# Minibinder mutations at a helical site on a STAS/SEC14 domain-containing protein

The target was a STAS/SEC14 domain-containing protein from Cytophagales. Its binding site was a largely helical surface, with hydrophobic side chains interspersed with polar and positively charged ones. A 79-residue minibinder addressed it through two helices and their connecting loop.

Target sequence: MLYQNERKTFLIEEVILTDPHVSDNQETKIKKALRLYLIGRLTVEEHREGFETYFEMFRDGNYTHAIFDYLKLEYDPPQSRAWFVTSYVPRYGRELKERECYVAVIEPSNMFQKMTTSLIGGSIQKIYNNLHISYFSDIEKGQNWLLKQ

Starting binder sequence: KKAAKAFAAEMLEFAKAVVKFPGEVSDDDELVIVIVKEFYAALKKLIKENGIDPKKFKKRMKKIMSALEKKIKKKKKKQ

Computed backbone of the complex, before any changes:
Amino acid sequence: MLYQNERKTFLIEEVILTDPHVSDNQETKIKKALRLYLIGRLTVEEHREGFETYFEMFRDGNYTHAIFDYLKLEYDPPQSRAWFVTSYVPRYGRELKERECYVAVIEPSNMFQKMTTSLIGGSIQKIYNNLHISYFSDIEKGQNWLLKQ
Amino acid sequence: KKAAKAFAAEMLEFAKAVVKFPGEVSDDDELVIVIVKEFYAALKKLIKENGIDPKKFKKRMKKIMSALEKKIKKKKKKQ
Repeated sequence: MLYQNERKTFLIEEVILTDPHVSDNQETKIKKALRLYLIGRLTVEEHREGFETYFEMFRDGNYTHAIFDYLKLEYDPPQSRAWFVTSYVPRYGRELKERECYVAVIEPSNMFQKMTTSLIGGSIQKIYNNLHISYFSDIEKGQNWLLKQ
Repeated sequence: KKAAKAFAAEMLEFAKAVVKFPGEVSDDDELVIVIVKEFYAALKKLIKENGIDPKKFKKRMKKIMSALEKKIKKKKKKQ
């Protein structure tokens, strides 16, 4: 685990993506992704610290593949979502504009949070054509999609 | 269920926060406009489908949309 906050509501780890059909003879085409987890009910401070840490690791580690794992997310504050779309995303769209980035979102189980996440992600892609976002019900499907990118 | 009413209130708080947030970069204004308009449409649908009294939500949405329009006008004057 590259990062975890005190309450373990925000986690970051590196994931090694491998194709099981190719791994026997060729391990040279290994892709890595940076995976964040939102778990339970986040505070404004936990959300902001975690995402700022994630961006620094993503940018400085030269990642192009991301996993946003919201499966266990129960609640994040509206102010945090507002900060995310007004300050966080535009900074990343600008600082990483030369990098094609692929984000696999593992959807939250709550139907209303799923709708909110989908609306935000759809809006981001309309404005930032270097950010490619797709939605999955489970981690395996998200990883398989990322391997093909 | 009545959880939908609580979620609608949270959607309004999000839209309000997005419009009120100062933002640092011009590209974020375009994203703000898109998000607020899409959330307004989704909120209206949620209210209708769940039988929620629309009066409070419509009044609050009108305030948010007015604030968005002022933000757009203020940016155009600086251009």

All structures and outcomes below were computed, and none was tested experimentally. Each design was made from, and compared with, the incumbent, meaning the best design up to that point. Mutations always refer to the binder.

At the outset, binder helix 1 laid F7 and M11 against target M115, with F7 also meeting target F112. Binder F14, V18 and F21 followed the target stretch from R81 to T86. On helix 2, binder L31, V34, I35 and F39 faced mainly the target stretch from T116 to I127, and binder E38 formed a salt bridge with target K126.

## The loop and the start of helix 2

D28V was predicted to leave the stability of the complex essentially unchanged. The loop aspartate had only grazed target Y128, whereas valine rested against target T86 and P90. This new nonpolar contact brought no evident benefit, and the starting design remained the incumbent.

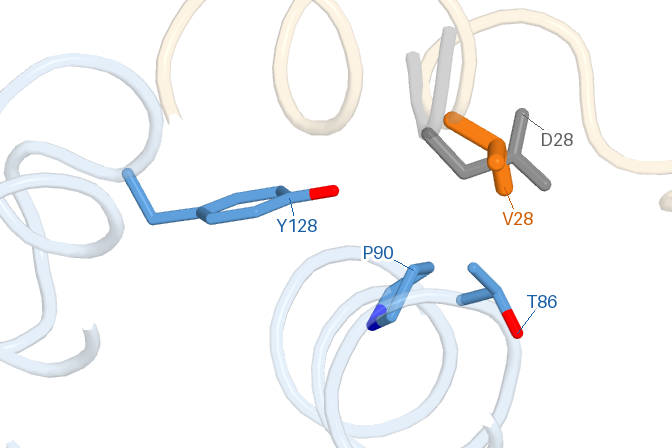
D28V with target T86, P90 and Y128; in the close-ups, old side chains are gray, new ones orange and target residues blue. Throughout, dashed lines are the polar contacts of just the one model drawn; the text follows the consensus of the predictions, so the two can differ.

E30A likewise had no appreciable predicted effect and was not kept. Alanine touched target I127 just as glutamate had, suggesting that the carboxylate contributed little. Elsewhere, binder L31 gained target Y128 and binder V34 gained target I127, while binder F39 lost target T116.

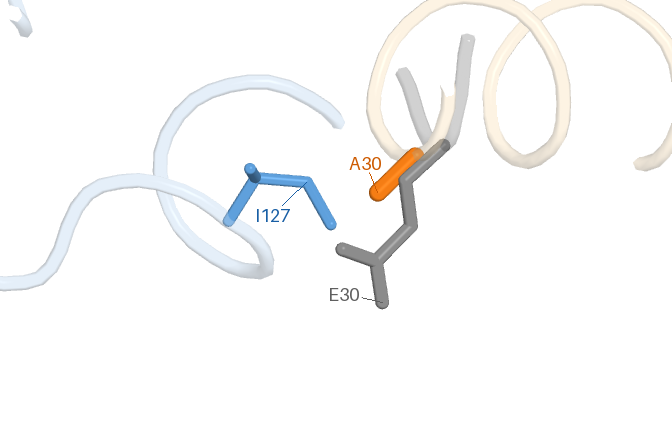
E30A beside target I127.

## The hydrophobic faces of both helices

Together, F14Y, A17H and F21H were predicted to destabilize the complex severely, and the design was discarded. No reliable binding arrangement emerged. Binder F14 had lain among target R81, A82, V85 and I120, A17 had been close to target P78 and A82, and F21 had covered target W83 and T86. Adding a hydroxyl and two imidazoles to this mostly nonpolar face may have left polar groups without partners.

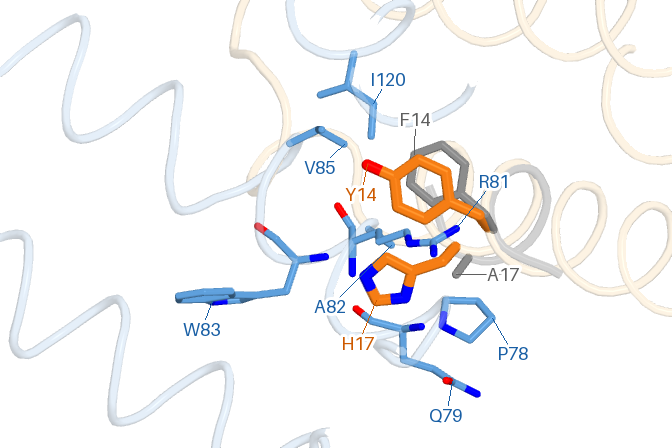
F14Y and A17H, overlaid on the earlier design's pose, with target residues including P78, R81, A82, V85 and I120.

The combination of F7Q, V25Q, L31F and I35Q was also predicted to destabilize the complex, leaving the incumbent in place. The binder could not be positioned with confidence. Glutamines replaced the ring on target F112 and M115, the isoleucine on target V85 and S123, and a loop valine near target R94. Lost hydrophobic surface could explain the result, as could crowding where binder L31 had fitted among target V89, S123, I124 and I127.

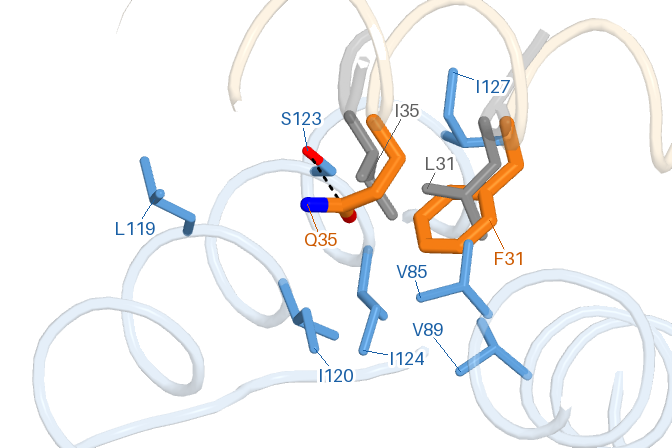
L31F and I35Q with target residues including V85, V89, S123, I124 and I127.

F39L was predicted to stabilize the complex, and this design became the incumbent. Phenylalanine had touched target T116, L119 and I120, while leucine kept only L119. Other binder residues took up contacts, however: F14 reached target T116, I35 reached target I120, and E38 reached target L119. The smaller side chain may have allowed its neighbours to settle more closely against the target.

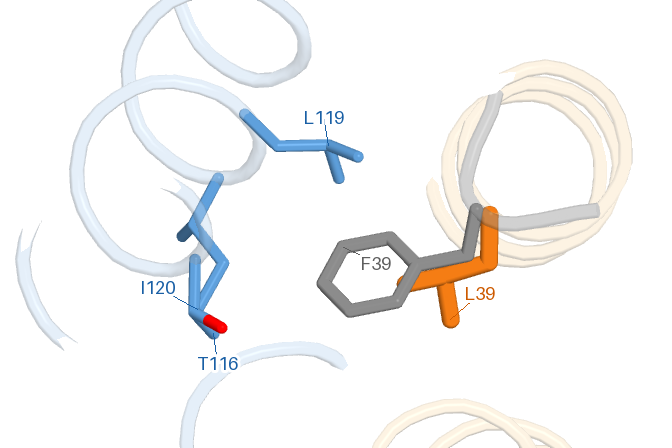
F39L with target T116, L119 and I120.

A large predicted destabilization followed E10Q, F14N and I35W, which were rejected. The design had no dependable pose. The mutations removed the charge that paired binder E10 with target R81, put a small amide where binder F14 had met target R81, V85, T116 and I120, and placed a bulky indole where binder I35 had met target V85, I120 and S123. Any of these could have disrupted the fit.

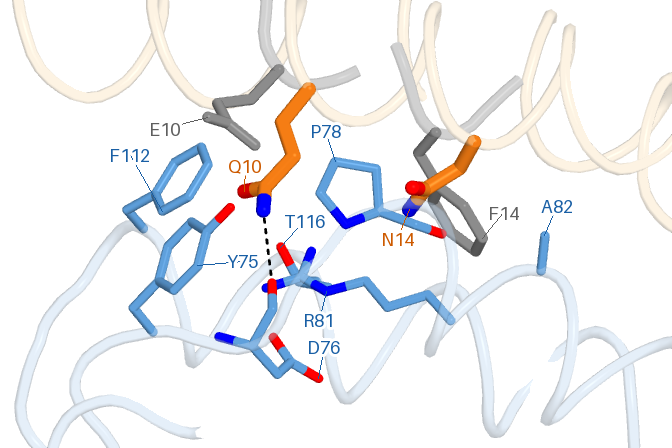
F14N and E10Q with target residues including P78, R81, A82, F112 and T116.

F7Y, E10P, F14H and I35V were jointly predicted to destabilize the complex greatly and were dropped. Placement on the target was again uncertain. Both phenylalanines, at target F112 and M115 and at target V85 and I120, became more polar, and residue 35 became shorter. Proline removed the salt bridge to target R81 and, lacking a backbone amide hydrogen, may also have distorted helix 1.

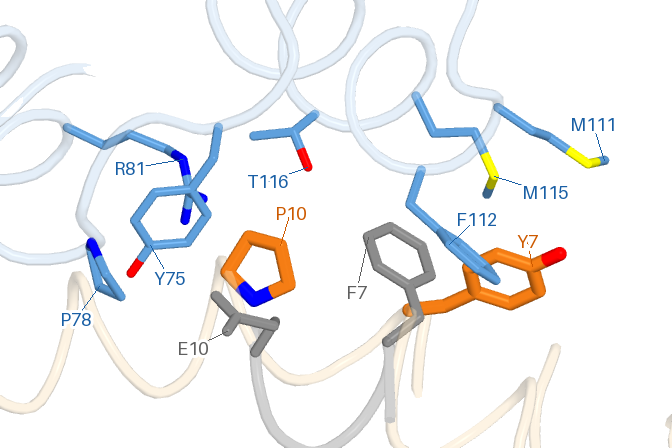
F7Y and E10P, superimposed on the earlier design's pose, with target residues including R81, M111, F112 and M115.

## Helix 2 and its surroundings

With E30A, V34L and L39A, predicted stability stayed about the same, so the incumbent stood. Leucine at binder position 34 extended the valine's contact with target S123 to K126 and I127. The alanines at positions 30 and 39 only skimmed target I127 and L119, respectively, and binder F14 lost target T116. Either gains offset losses, or these contacts mattered little in this setting.

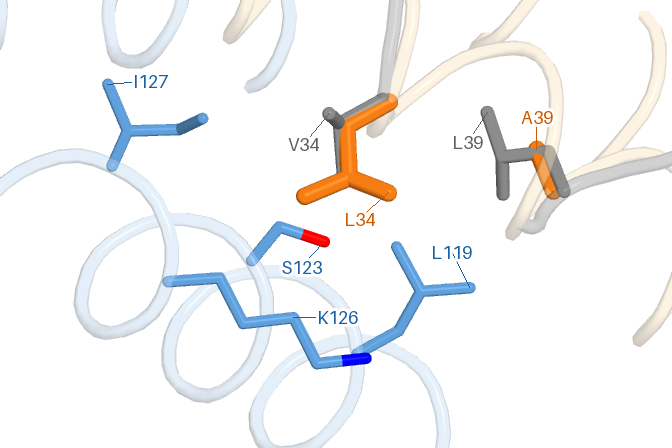
V34L and L39A with target L119, S123, K126 and I127.

V34S, E38N and A42P were predicted to destabilize the complex and were not retained. Binder S34 and N38 each formed a hydrogen bond with target S123, but residue 38 lost its salt bridge to target K126 and its packing on L119. Helix 1 also shifted its contacts, with binder V18 exchanging target V85 for T86. The hydrogen bonds apparently did not compensate for the lost charge pair and nonpolar contact, or for a proline within helix 2, which made only glancing contact with target M115 and L119.

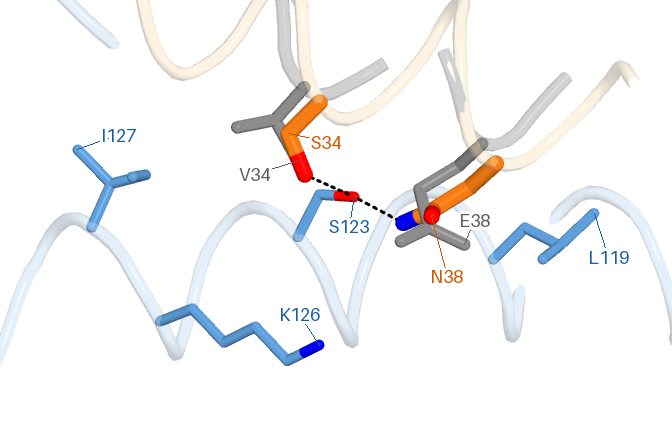
E38N and V34S with target L119, S123, K126 and I127.

For F14N, S26T and L31I, the prediction was a strongly destabilized complex, and the incumbent was unchanged. No trustworthy pose was obtained. Binder S26 had been peripheral, near target R94, so the other two mutations were likelier causes. Asparagine removed the ring from target V85 and I120, while isoleucine moved a branch closer to the backbone where leucine had fitted among target V85, V89, S123, I124 and I127.

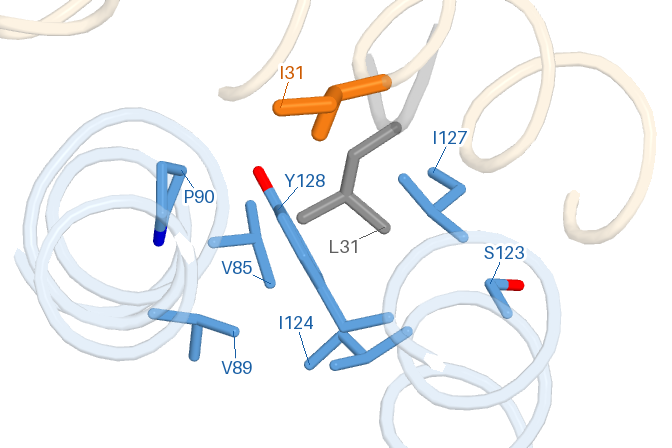
L31I with target residues including V85, V89, S123, I124 and I127.

On its own, V34L was predicted to be roughly neutral and was not adopted. Leucine again added target K126 and I127 to the contact with S123. The position thus accommodated a longer aliphatic side chain, but touching more of the target did not in itself improve the design.

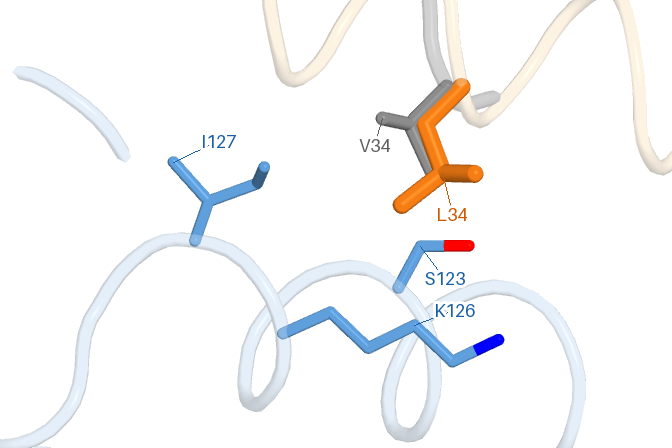
V34L with target S123, K126 and I127.

## Helix 1 and the centre of the interface

A3L, A4I, F14M and F21E were predicted to destabilize the complex and were set aside. The enlarged residues at binder positions 3 and 4 made no consistent target contact, although the alanines had been at or near target F112. Methionine preserved the contacts of binder F14 with target R81, V85 and I120, but lost T116. Glutamate gave up the packing of binder F21 on target A82, W83 and T86, only brushing R48, W83 and T86. Weaker packing along helix 1 was a plausible cause.

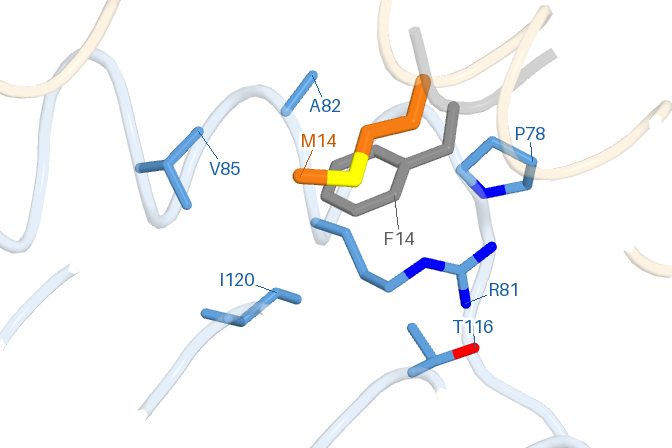
F14M with target residues including R81, V85, T116 and I120.

Combining F14I, D27E and V34A was predicted to destabilize the complex substantially, and none was carried forward. The binder's position was unresolved. Isoleucine was hydrophobic, but may have lacked the reach and flat shape with which phenylalanine spanned target R81, V85, T116 and I120. The design also trimmed the side chain on target S123 and lengthened the acid near target R94, so the loss could not be assigned to position 14 alone.

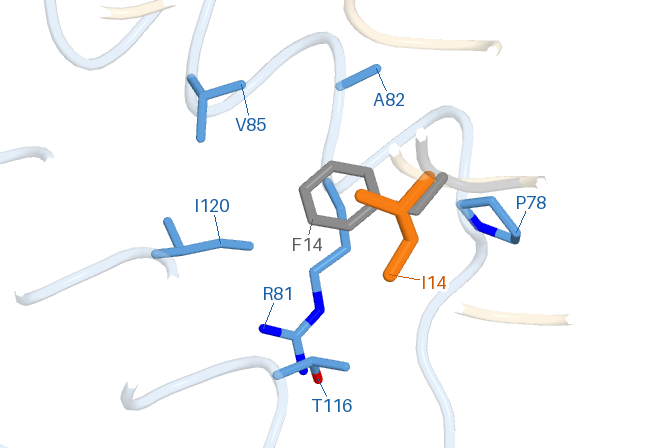
F14I with target residues including R81, V85, T116 and I120.

V18I, V32S and I35V were predicted to stabilize the complex, and all three passed into the new incumbent. Binder residue 18 kept target A82 but lost V85, while residue 35 kept target V85 but lost I120 and S123. Residue 32 remained marginal near target T86, and binder V34 gained target I127. These contacts did not readily explain the gain. I35V had also appeared in a much poorer design, where its companion mutations may have dominated.

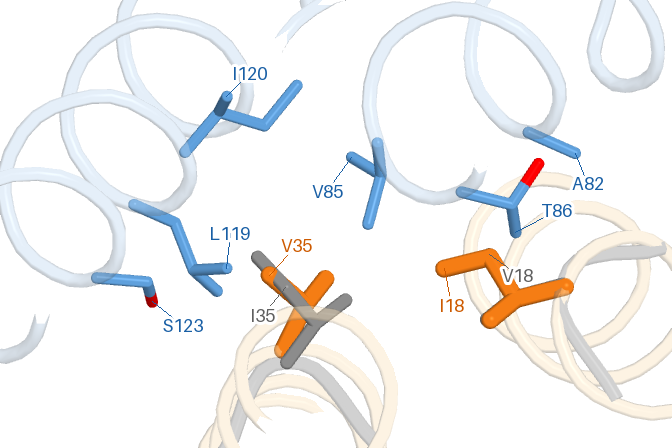
I35V and V18I with target residues including A82, V85, I120 and S123.

E10Q, F21L and L39A were predicted to destabilize the complex, so the incumbent was retained. Glutamine still lay against target F112 but lost the salt bridge to target R81. Leucine at binder position 21 held target A82 and W83 but not T86, and alanine at position 39 scarcely reached target L119. Several modest losses may have added up.

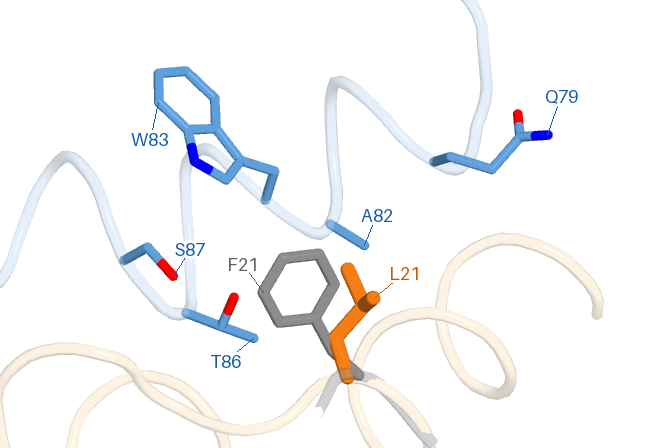
F21L with target residues including A82, W83 and T86.

Severe destabilization was predicted for L31G, E38I and A42V, and they were abandoned. No convincing complex was modelled. Glycine deleted a side chain that had been surrounded by target V85, V89, S123, I124, I127 and Y128, and probably weakened helix 2 as well. Isoleucine could not pair with target K126, while valine added bulk near target L119.

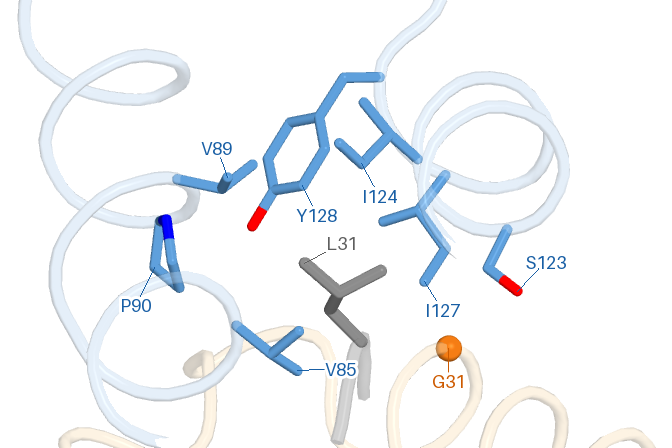
L31G, overlaid on the earlier design's pose, with target residues including V85, V89, I124, I127 and Y128.

## The flanks of the interface and the loop

M11F, P22V and V25D were predicted to stabilize the complex and entered the incumbent together. Methionine had touched only target M115, whereas phenylalanine also covered target F112 and T116, a patch well suited to an aromatic ring. Loop residues 22 and 25, previously without steady contact, came lightly against target T86 and S87, respectively. Binder D27 gained a salt bridge to target R94, and binder F21 gained target Q79. Both broader packing and a rearranged loop could have contributed.

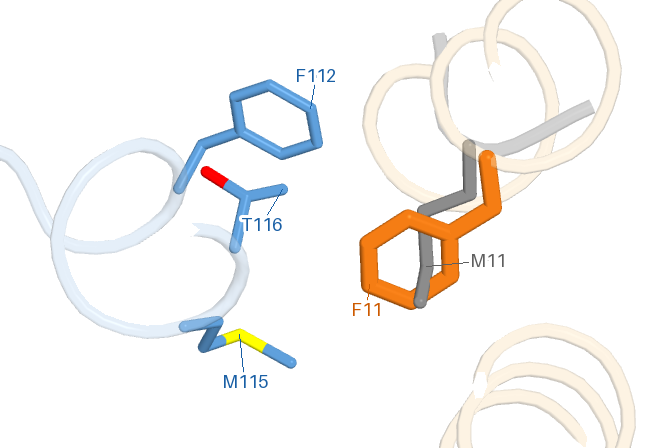
M11F with target F112, M115 and T116.

The set E10G, A17E, F21L and E38D was predicted to stabilize the complex and yielded a new incumbent. Aspartate at binder position 38 kept target L119 and the salt bridge to K126, and added a hydrogen bond to S123. Binder E17 packed against target P78, which alanine had only approached. Binder L21 retained target A82 and T86 while exchanging Q79 for W83. Glycine lost the salt bridge to target R81 and most contact with F112. Neither that loss nor F21L prevented improvement here, although both had featured in a poorer design.

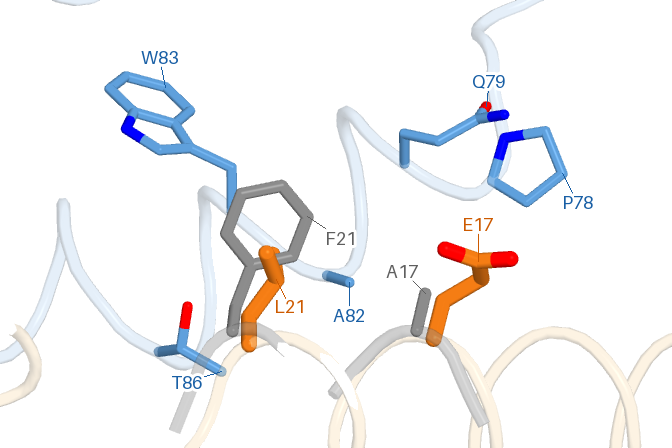
F21L and A17E with target P78, Q79, A82, W83 and T86.

S26D, D28V and L39A were predicted to destabilize the complex sharply and were rejected. Binder residue 26 lost its slight contact with target T86, and residue 28 its slight contacts with target T86, P90, R94 and Y128. Alanine at position 39 hardly met target L119. Such small changes did not account for so large an effect, particularly as D28V alone and an earlier design containing L39A had been neutral. An altered conformation of the now more closely engaged loop was one possibility.

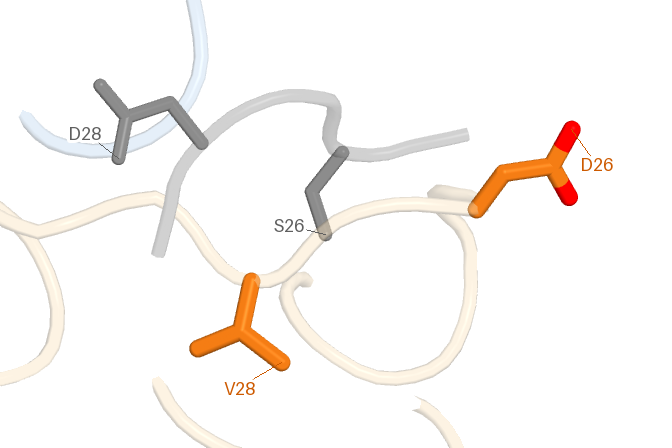
D28V and S26D, with the old binder laid onto the new pose and no target residue near enough to be drawn.

## The resulting complex and the preferences of the site

The best design overall was the incumbent formed by E10G, A17E, F21L and E38D, which also carried F39L, V18I, V32S, I35V, M11F, P22V and V25D. Its complex was predicted to be far more stable than the starting one, and its interface was modelled with confidence.

Final binder sequence: KKAAKAFAAGFLEFAKEIVKLVGEDSDDDELSIVVVKDLYAALKKLIKENGIDPKKFKKRMKKIMSALEKKIKKKKKKQ

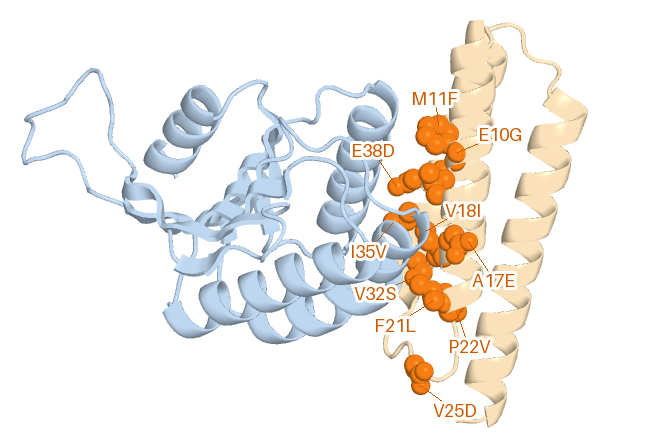
The whole final complex, with the target in pale blue, the binder in pale orange and side chains differing from the start as orange spheres.

The predictions favored a hydrophobic core built on binder F14, against target R81, V85 and I120, and binder L31, among target V85, V89, I124, I127 and Y128. Every design that replaced either fared worse, even with another hydrophobic residue, although neither was mutated alone. Around this core they favored phenylalanines at binder positions 7 and 11 over target F112 and M115, and aliphatic residues at positions 18, 21 and 35 along target A82 to T86. Leucine was preferred to phenylalanine at position 39, beside target L119, and this was the only improvement traced to a single mutation.

At the edges, the favored design placed acids at binder position 38, by target S123 and K126, and at position 27, by target R94. The salt bridge to target R81 appeared dispensable, position 30 tolerated alanine, and position 34 accepted valine or leucine. The predictions argued against polar replacements on the hydrophobic face, prolines within the helices, and large side chains at positions 31 and 35, with the caution that all of these were tried only alongside other mutations.